Nanobody design against a bacterial four helix bundle protein

The target is a four helix bundle protein from bacteria: MQEERRSISSYRDLVVWNAAVDLAVNCYDITTRFPAHELYGMTSQIRRSSTSIAANIAEGHGRESTGAFIQFLRIAQGSLKELETHMVISGRVGLIGQQEMDDILMKASHIGKMLRSMTRSLQRRTS

The starting nanobody, numbered sequentially along its chain: QVQLVESGGGLVQAGGSLRLSCAASGSDISVAYWGWYRQAPGKQREVVATSLVSGSTKYADSVKGRFTISRDNDKNTVDLQMNNLKPEDTADYYCRAIVFTPSNGLQDYWGQGTQVTVSS

A model of the two together, with the target as the first chain:
């Protein structure tokens, strides 16, 4: 593992970052079918919250402080919970089907576990 | 600003192979999604193959086992290897990229297309 490789692509090597980007793409695709009147409503909210997960992981990684990284991972966890809520609501109002909702929630749950595991690992290093 | 440039199309006999390529121009970008789409005359554009940044891939049923999508994240390129081509594969082929940046989120781009003609 060389410093040059790590510094250039380090957050892009994180499994949780790649999973979060995949989730954001999935949400982008699902929301393309939403009615036009949702453009500034649920479509916007889902796309914002889903991209925020990956964005906060990357931002925290770039800070180089373990404490700052943990803080951004917690922000990413908050965005993940916001997305989950939007997905449940979208399912209940009929914007998405049950299978689509369940698939997204399963992927979100997996990302949540990775964020928690990473946070615990980082906390042990600072204690 | 991102631009997509496809290459590799052309005329080929049935049973033959072609390799399509698409390159995304731009610095400090991550292509979150690559897709190859095709549109035959008089038909709607359909998805052929997709690749997510994690390495997940999907294929249309009509091309499974014959087409392979592969990506190179360092060069920001995607290829579509098309084997055992059939006349039904004749279409304009388009690459699509959804590019992620932490500051701007996801942005969607399309190439201009490349023609593939499969003669019997």
């Amino acid at each position: 593992m060389q410093e040059e490789r790590r510094s250039i692509s380090s957050y892009r090597d994180l499994v949780v970052w790649n999973a979060a980007v995949d989730l954001a793409v999935n949400c982008y695709d699902i929301t393309t079918r939403f009615p036009a009147h949702e453009l500034y409503g649920m479509t916007s909210q889902i796309r914002r919250s889903s991209t925020s997960i990956a964005a906060n992981i990357a931002e925290g990684h770039g800070r180089e402080s373990t404490g700052a990284f943990i803080q951004f991972l917690r922000i990413a966890q908050g965005s993940l919970k916001e997305l989950e809520t939007h997905m449940v609501i979208s399912g209940r109002v009929g914007l998405i089907g049950q299978q689509e909702m369940d698939d997204i929630l399963m992927k979100a749950s997996h990302i949540g576990k990775m964020l928690r595991s990473m946070t615990r690992s980082l906390q042990r290093r600072t204690s | 600003q991102v631009q997509l440039v496809e290459s590799g199309g052309g005329l080929v006999q049935a049973g033959g192979s072609l390799r399509l390529s698409c390159a995304a121009s731009g610095s400090d970008i991550s292509v979150a999604y690559w897709g190859w789409y095709r549109q035959a005359p008089g038909k709607q554009r359909e998805v052929v193959a997709t690749s997510l940044v994690s390495g997940s891939t999907k294929y249309a049923d009509s091309v499974k086992g014959r087409f392979t999508i592969s990506r190179d994240n360092d060069k920001n390129t995607v290829d579509l290897q098309m084997n055992n081509l059939k006349p039904e594969d004749t279409a304009d082929y388009y690459c699509r990229a959804i590019v992620f940046t932490p500051s701007n989120g996801l942005q969607d781009y399309w190439g201009q297309g490349t023609q593939v003609t499969v003669s019997s």

Every structure and every judgment of binding here comes from computation, not from experiment.

Trial 1. We begin with L52Y/V53A in the binder's CDR2. Leu52 rests on target Asp22 and Val25, while Val53 touches Asn18 and Val21 and makes a backbone hydrogen bond to Asp22. The modelled interface improves, and this design becomes the incumbent. Tyr52 keeps the leucine's partners, and Ala53 gives up only Asn18. Elsewhere, binder Arg96 gains a salt bridge to target Asp29, and binder Ile29 loses its backbone bond to Arg12. The nanobody may have settled differently, but we cannot credit either replacement alone.

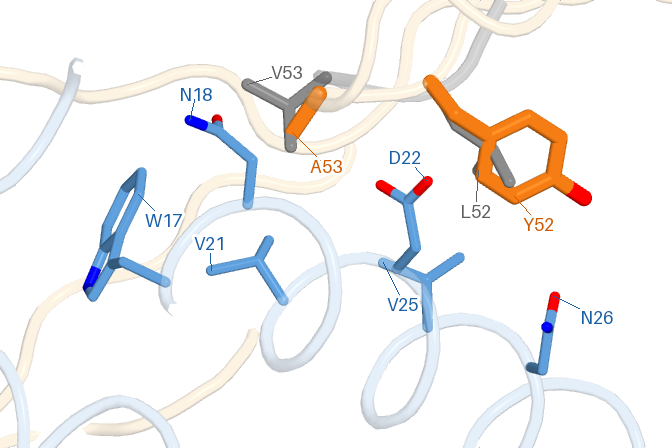
L52Y/V53A near target Val21, Asp22 and Val25, with old side chains gray, new ones orange and target residues blue. Here and below, any dashes link polar atoms that lie close in one sampled model; a bond that most other predictions lack is treated as absent in the text.

Trial 2. F100M replaces a CDR3 ring that lies against target Trp17. Predicted binding is about the same, so Phe100 stays. The methionine touches Val21 instead, and binder Asn104 reaches Ala55. One greasy contact seems to compensate for another.

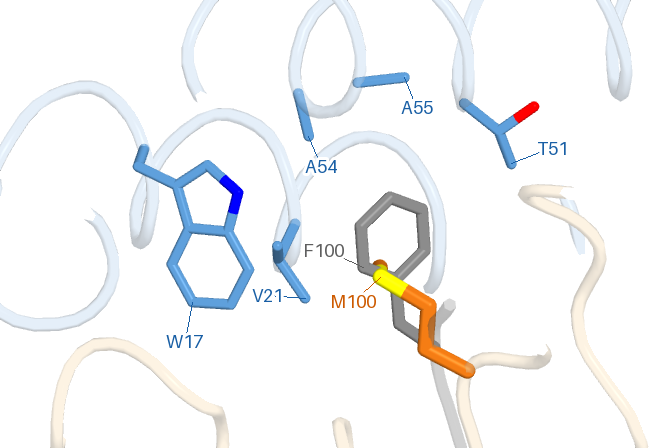
F100M with target Trp17, Val21 and Ala55.

Trial 3. Y52I/D108W changes the tyrosine covering target Asp22 and Val25, and the CDR3 aspartate beside target Tyr28. The modelled interface deteriorates sharply, and the pair is dropped. There is no reliable pose to inspect. Losing the flat ring at 52 or crowding Tyr28 with tryptophan could each be responsible.

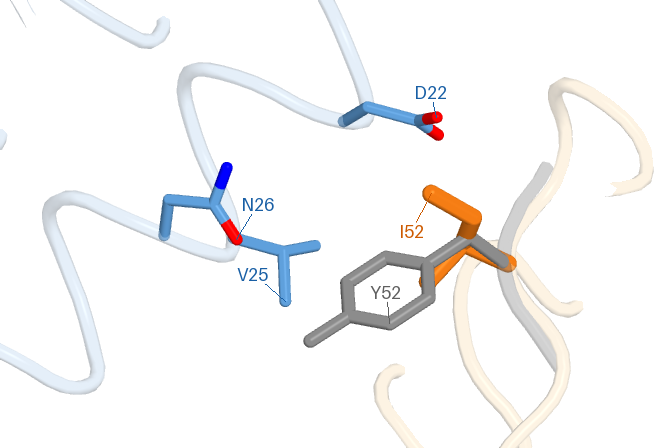
Y52I overlaid on the incumbent's pose, near target Asp22, Val25 and Asn26.

Trial 4. Y52N/D108M revisits those positions, with Tyr52 still on target Asp22 and Val25 and Asp108 on Tyr28. This variant is predicted to bind far more weakly, and the incumbent holds. Its placement is uncertain. A short, polar asparagine may cover Val25 poorly, though we cannot separate that from the loss of the aspartate.

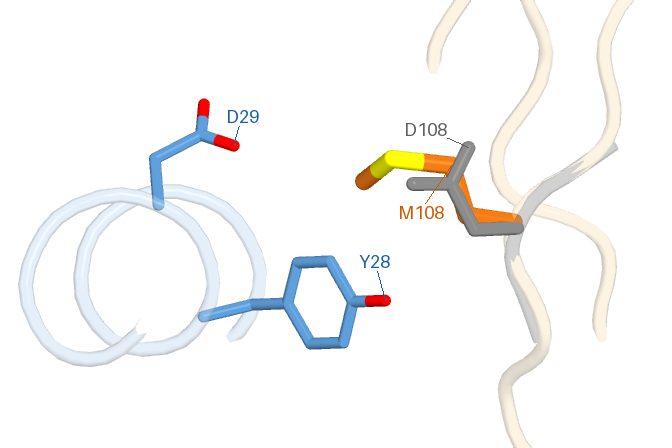
D108M overlaid on the incumbent's pose, beside target Tyr28 and Asp29.

Trial 5. Next comes Y33H/S54K. Tyr33, in CDR1, leans on target Val25, and Ser54, in CDR2, hydrogen bonds to Asp22 through both backbone and side chain. The result is a large deterioration of the modelled interface, so neither replacement is kept. No dependable pose emerges. Lysine might seem a natural partner for Asp22, but any benefit is hidden in a pair that also puts a smaller, more polar ring by Val25.

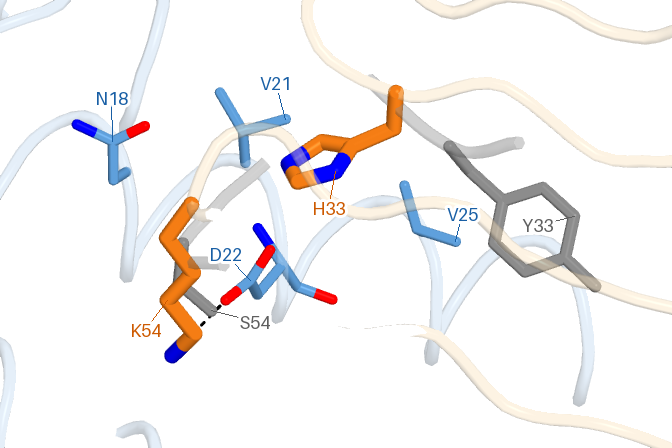
Y33H/S54K near target Asn18, Val21, Asp22 and Val25.

Trial 6. Y52F/R96L takes the hydroxyl off the ring that meets target Asp22 and Val25, and replaces the CDR3 arginine paired with Asp29. Predicted binding is much weaker, and we keep the incumbent. The model cannot place this variant with confidence. Leucine cannot form a salt bridge, which makes it the likelier cause, although this trial alone does not establish that.

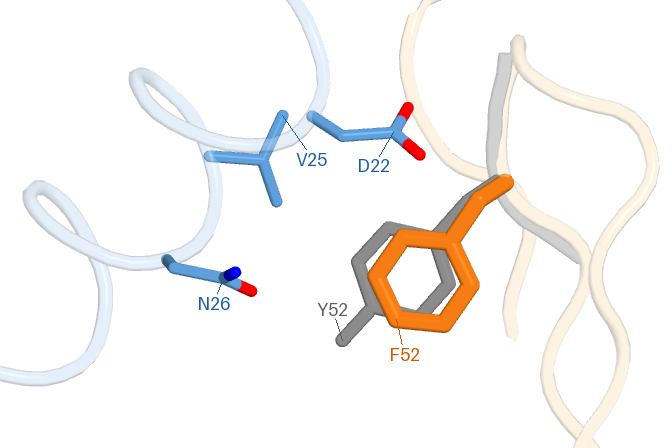
Y52F overlaid on the incumbent's pose, by target Asp22, Val25 and Asn26.

Trial 7. A32V enlarges a CDR1 alanine that only grazes target Val21 and Val25. The design is predicted to bind more tightly and takes over as the incumbent. Val32 now sits against Val21, while binder Ala53 lets go of that residue and Ile98 leaves Tyr28. As this is a single replacement, the credit belongs to the valine, whose extra methyl groups probably fill a small hydrophobic gap.

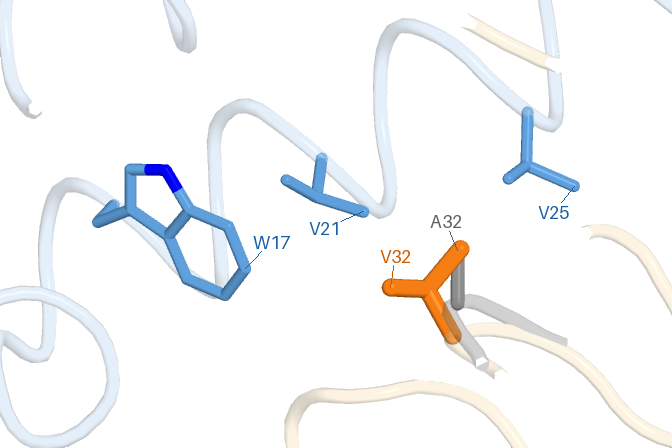
A32V with target Trp17, Val21 and Val25.

Trial 8. We turn to Y52E/D108R. In the incumbent, Tyr52 lies over target Asp22 and Val25 and hydrogen bonds to Asn26, while Asp108 touches and hydrogen bonds to Tyr28. The modelled interface deteriorates severely, and both replacements are discarded. Without a trustworthy pose, we can only infer the cause: glutamate would bring negative charge near Asp22, and the charge reversal at 108 could disturb the contact with Tyr28.

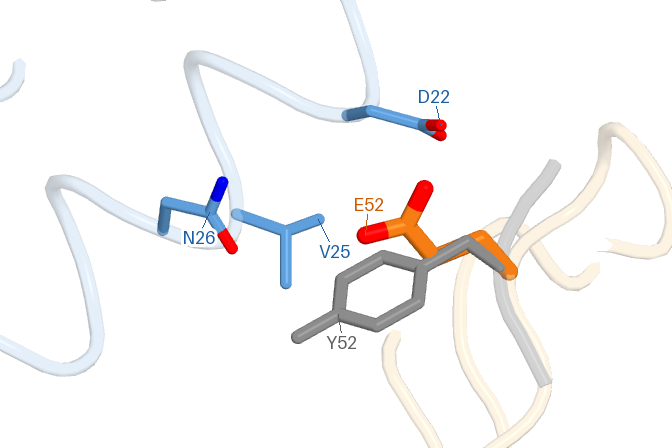
Y52E overlaid on the incumbent's pose, near target Asp22, Val25 and Asn26.

Trial 9. A53I alters a CDR2 residue whose contact is a backbone hydrogen bond to target Asp22. The variant is predicted to bind much more weakly, so Ala53 remains. Isoleucine reaches Asn18 and Val21, but the backbone bond disappears. The starting valine managed both the packing and the bond, so the larger isoleucine may push the loop out of position. Added contact need not make up for a lost hydrogen bond.

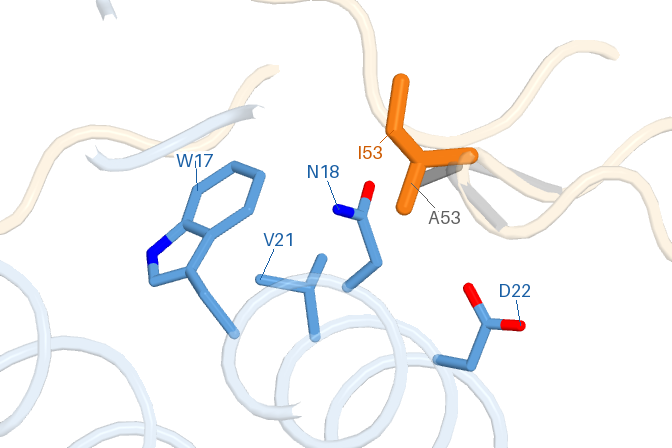
A53I among target Trp17, Asn18, Val21 and Asp22.

Trial 10. S30A/S54E replaces two serines, Ser30 in CDR1, hydrogen bonded to target Arg12, and Ser54, doubly bonded to Asp22. The modelled interface deteriorates by a wide margin, and the serines stay. Ala30 merely touches Arg12, and Glu54 keeps the backbone bond but puts its negative charge close to Asp22. Binder Val32, Ala53 and Phe100 gain packing, yet Tyr52 loses Val25 and Asn26, and Asp108 no longer packs against Tyr28. Repulsion is a plausible cause, though the missing bond to Arg12 may contribute.

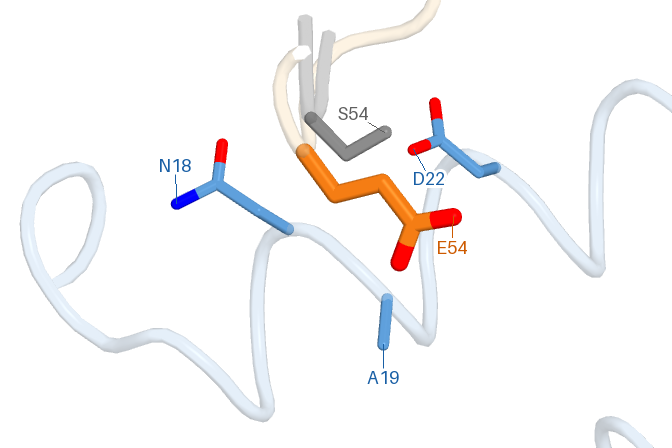
S54E beside target Asn18, Ala19 and Asp22.

Trial 11. Y52L/A53P changes neighbors in CDR2, where Tyr52 meets target Asp22, Val25 and Asn26, and the backbone of Ala53 bonds to Asp22. Predicted binding falls steeply, leaving the incumbent in place. No convincing pose is found. Leucine served at 52 in the starting design, so suspicion falls more on proline, which restricts the backbone and has no amide hydrogen to donate.

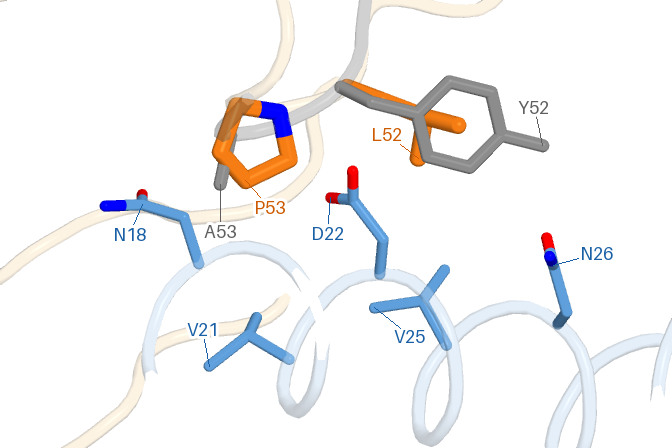
Y52L/A53P near target Val21, Asp22, Val25 and Asn26.

Trial 12. Now Y52F comes alone, at the tyrosine that covers target Asp22 and Val25 and bonds to Asn26. The modelled interface is essentially unchanged in quality, and Tyr52 is retained. Phenylalanine keeps the packing without the hydrogen bond, while binder Ala53, Phe100 and Pro102 pick up Asn18, Val21 and Ala55, respectively. The hydroxyl therefore looks dispensable. That points to R96L as the problem in trial 6, although the incumbent has since acquired Val32.

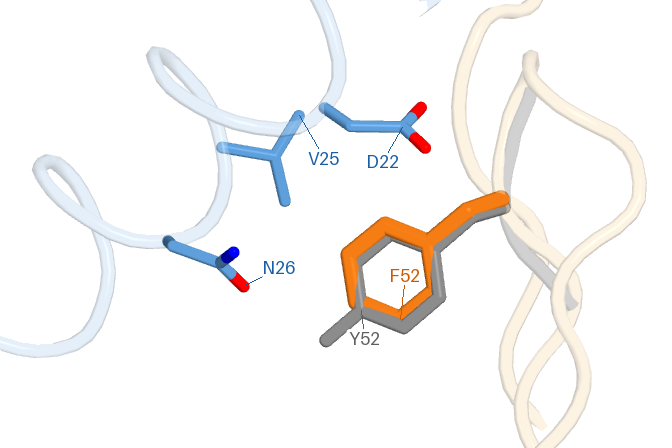
Y52F with target Asp22, Val25 and Asn26.

Trial 13. Y33F/Y52D changes both tyrosines that touch target Val25, the one at 52 also meeting Asp22 and Asn26. Much weaker binding is predicted, and the pair is set aside. The model offers no settled pose. Aspartate removes a ring and would put like charge near Asp22, which seems more disruptive than losing the hydroxyl at 33, but the two are not tested apart.

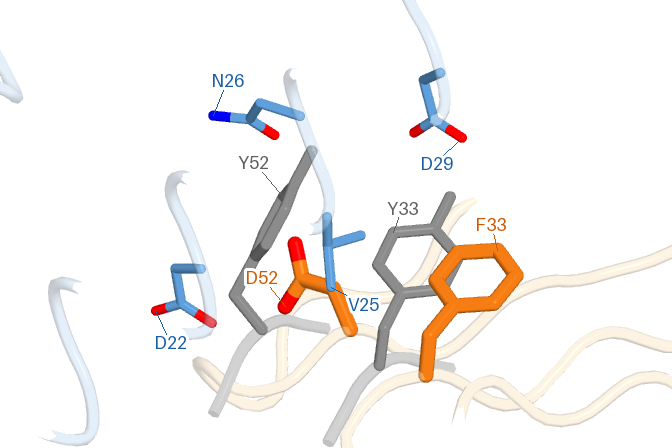
Y33F/Y52D near target Asp22, Val25, Asn26 and Asp29.

Trial 14. In Y52L/I98S, the residues replaced are Tyr52, on target Asp22, Val25 and Asn26, and Ile98 of CDR3, also on Val25. Here the modelled interface deteriorates greatly, and the incumbent stands. We have no credible pose to read. Shrinking both side chains, and making one polar, may leave too little hydrophobic cover for Val25.

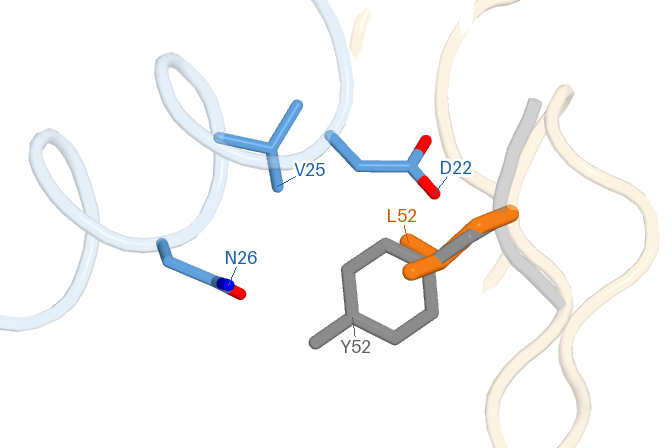
Y52L overlaid on the incumbent's pose, by target Asp22, Val25 and Asn26.

Trial 15. V31A/P102L changes Val31 in CDR1 and Pro102 in CDR3, neither of which makes lasting contact with the target. The modelled interface improves, giving us a new incumbent. Ala31 still has no steady partner, but Leu102 settles against target Ala55. Binder Ala53 gains Asn18, and Tyr52 slips off Val25. Leucine's longer hydrophobic reach is an appealing explanation, though either replacement could also act through the shape of its loop.

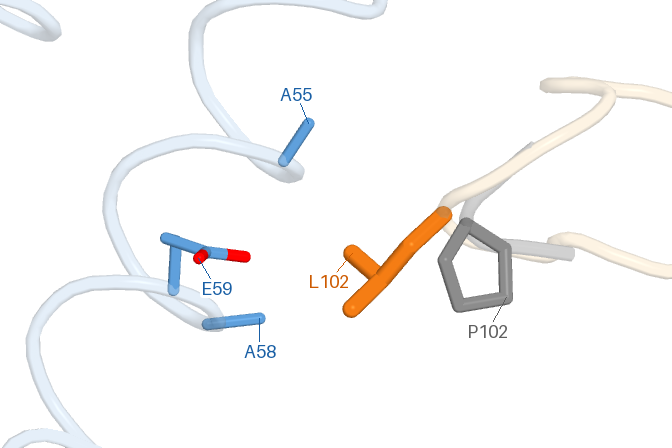
P102L near target Ala55, Ala58 and Glu59.

Trial 16. S54Y puts a large ring in place of the serine that bonds to target Asp22 by backbone and side chain. Predicted binding holds about level, and Ser54 is kept. Tyr54 preserves the backbone bond and spreads over Val15, Asn18 and Ala19, while binder Gly55 adds a backbone bond to Asp22. These gains may offset the lost side-chain bond. Evidently there is room here, so bulk alone is unlikely to explain the results with lysine and glutamate.

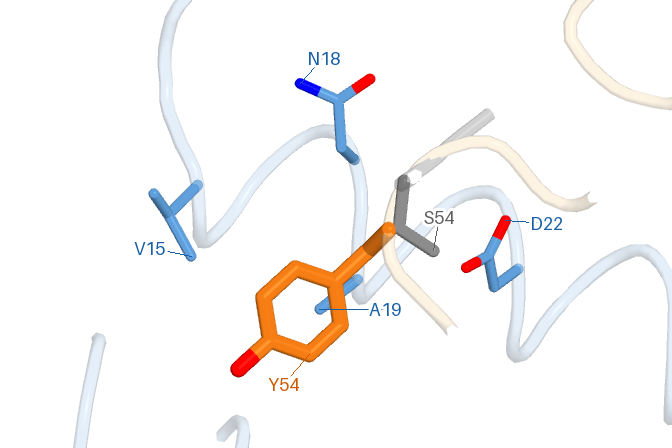
S54Y with target Val15, Asn18, Ala19 and Asp22.

Trial 17. Y33F/R96H alters the tyrosine on target Val25 and the arginine that bridges to Asp29. The design is predicted to bind far more weakly and is not adopted. Its pose is unresolved. Histidine is shorter than arginine and mostly uncharged, so it probably cannot sustain the salt bridge. That fits trial 6, but Y33F may share the blame.

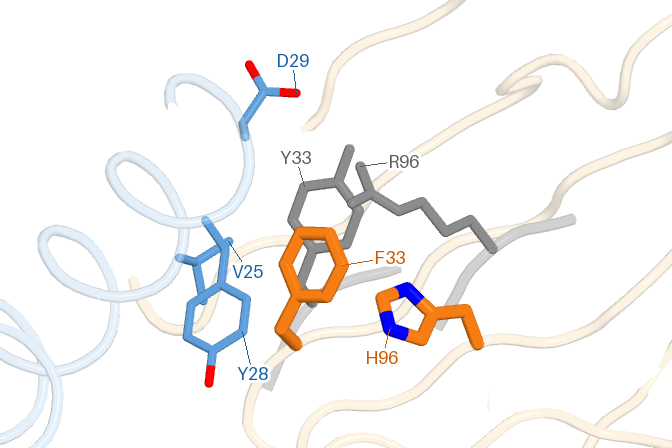
Y33F/R96H beside target Val25, Tyr28 and Asp29.

The best design overall comes from trial 15 and carries V31A/A32V/L52Y/V53A/P102L. It has a confident modelled interface and is predicted to bind far more tightly than the starting nanobody.

Its sequence is: QVQLVESGGGLVQAGGSLRLSCAASGSDISAVYWGWYRQAPGKQREVVATSYASGSTKYADSVKGRFTISRDNDKNTVDLQMNNLKPEDTADYYCRAIVFTLSNGLQDYWGQGTQVTVSS

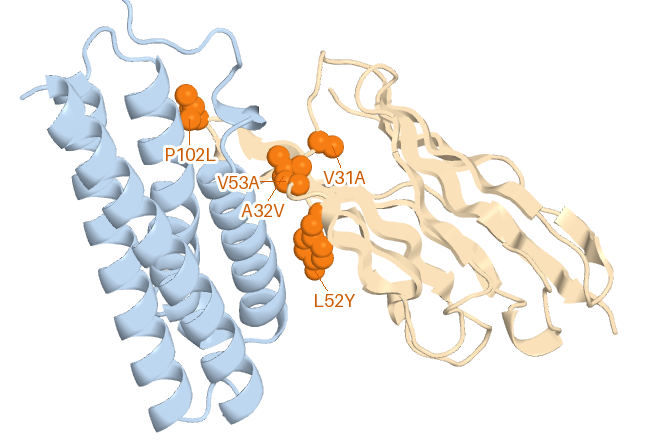
The final complex, with the target pale blue, the binder pale orange and side chains that differ from the start as orange spheres.

So what does this target want? The predictions favor hydrophobic cover for its helical face. Binder Val32 meets target Val21, and Tyr33 and Ile98 meet Val25. Phe100 lies on Trp17, Ala54 and Ala55, although methionine does about as well, and Leu102 adds to the cover of Ala55. Leu106, never varied, spans Ala24, Val25, Tyr28 and Thr51.

Around target Asp22, the predictions favor an aromatic ring at binder position 52, a small residue at 53, and serine or tyrosine at 54, with the backbone at 53 and 54 free to hydrogen bond. They also favor keeping Arg96 opposite target Asp29 and Asp108 beside Tyr28, though both were only ever replaced in pairs. Binder Lys58 sits near the like charge of target Lys107, and its effect is untested.

The clearest thing to avoid is isoleucine at 53, which on its own greatly weakens predicted binding. On the less certain evidence of paired replacements, the predictions also disfavor acidic side chains near Asp22, proline at 53, and smaller, more polar residues around Val25.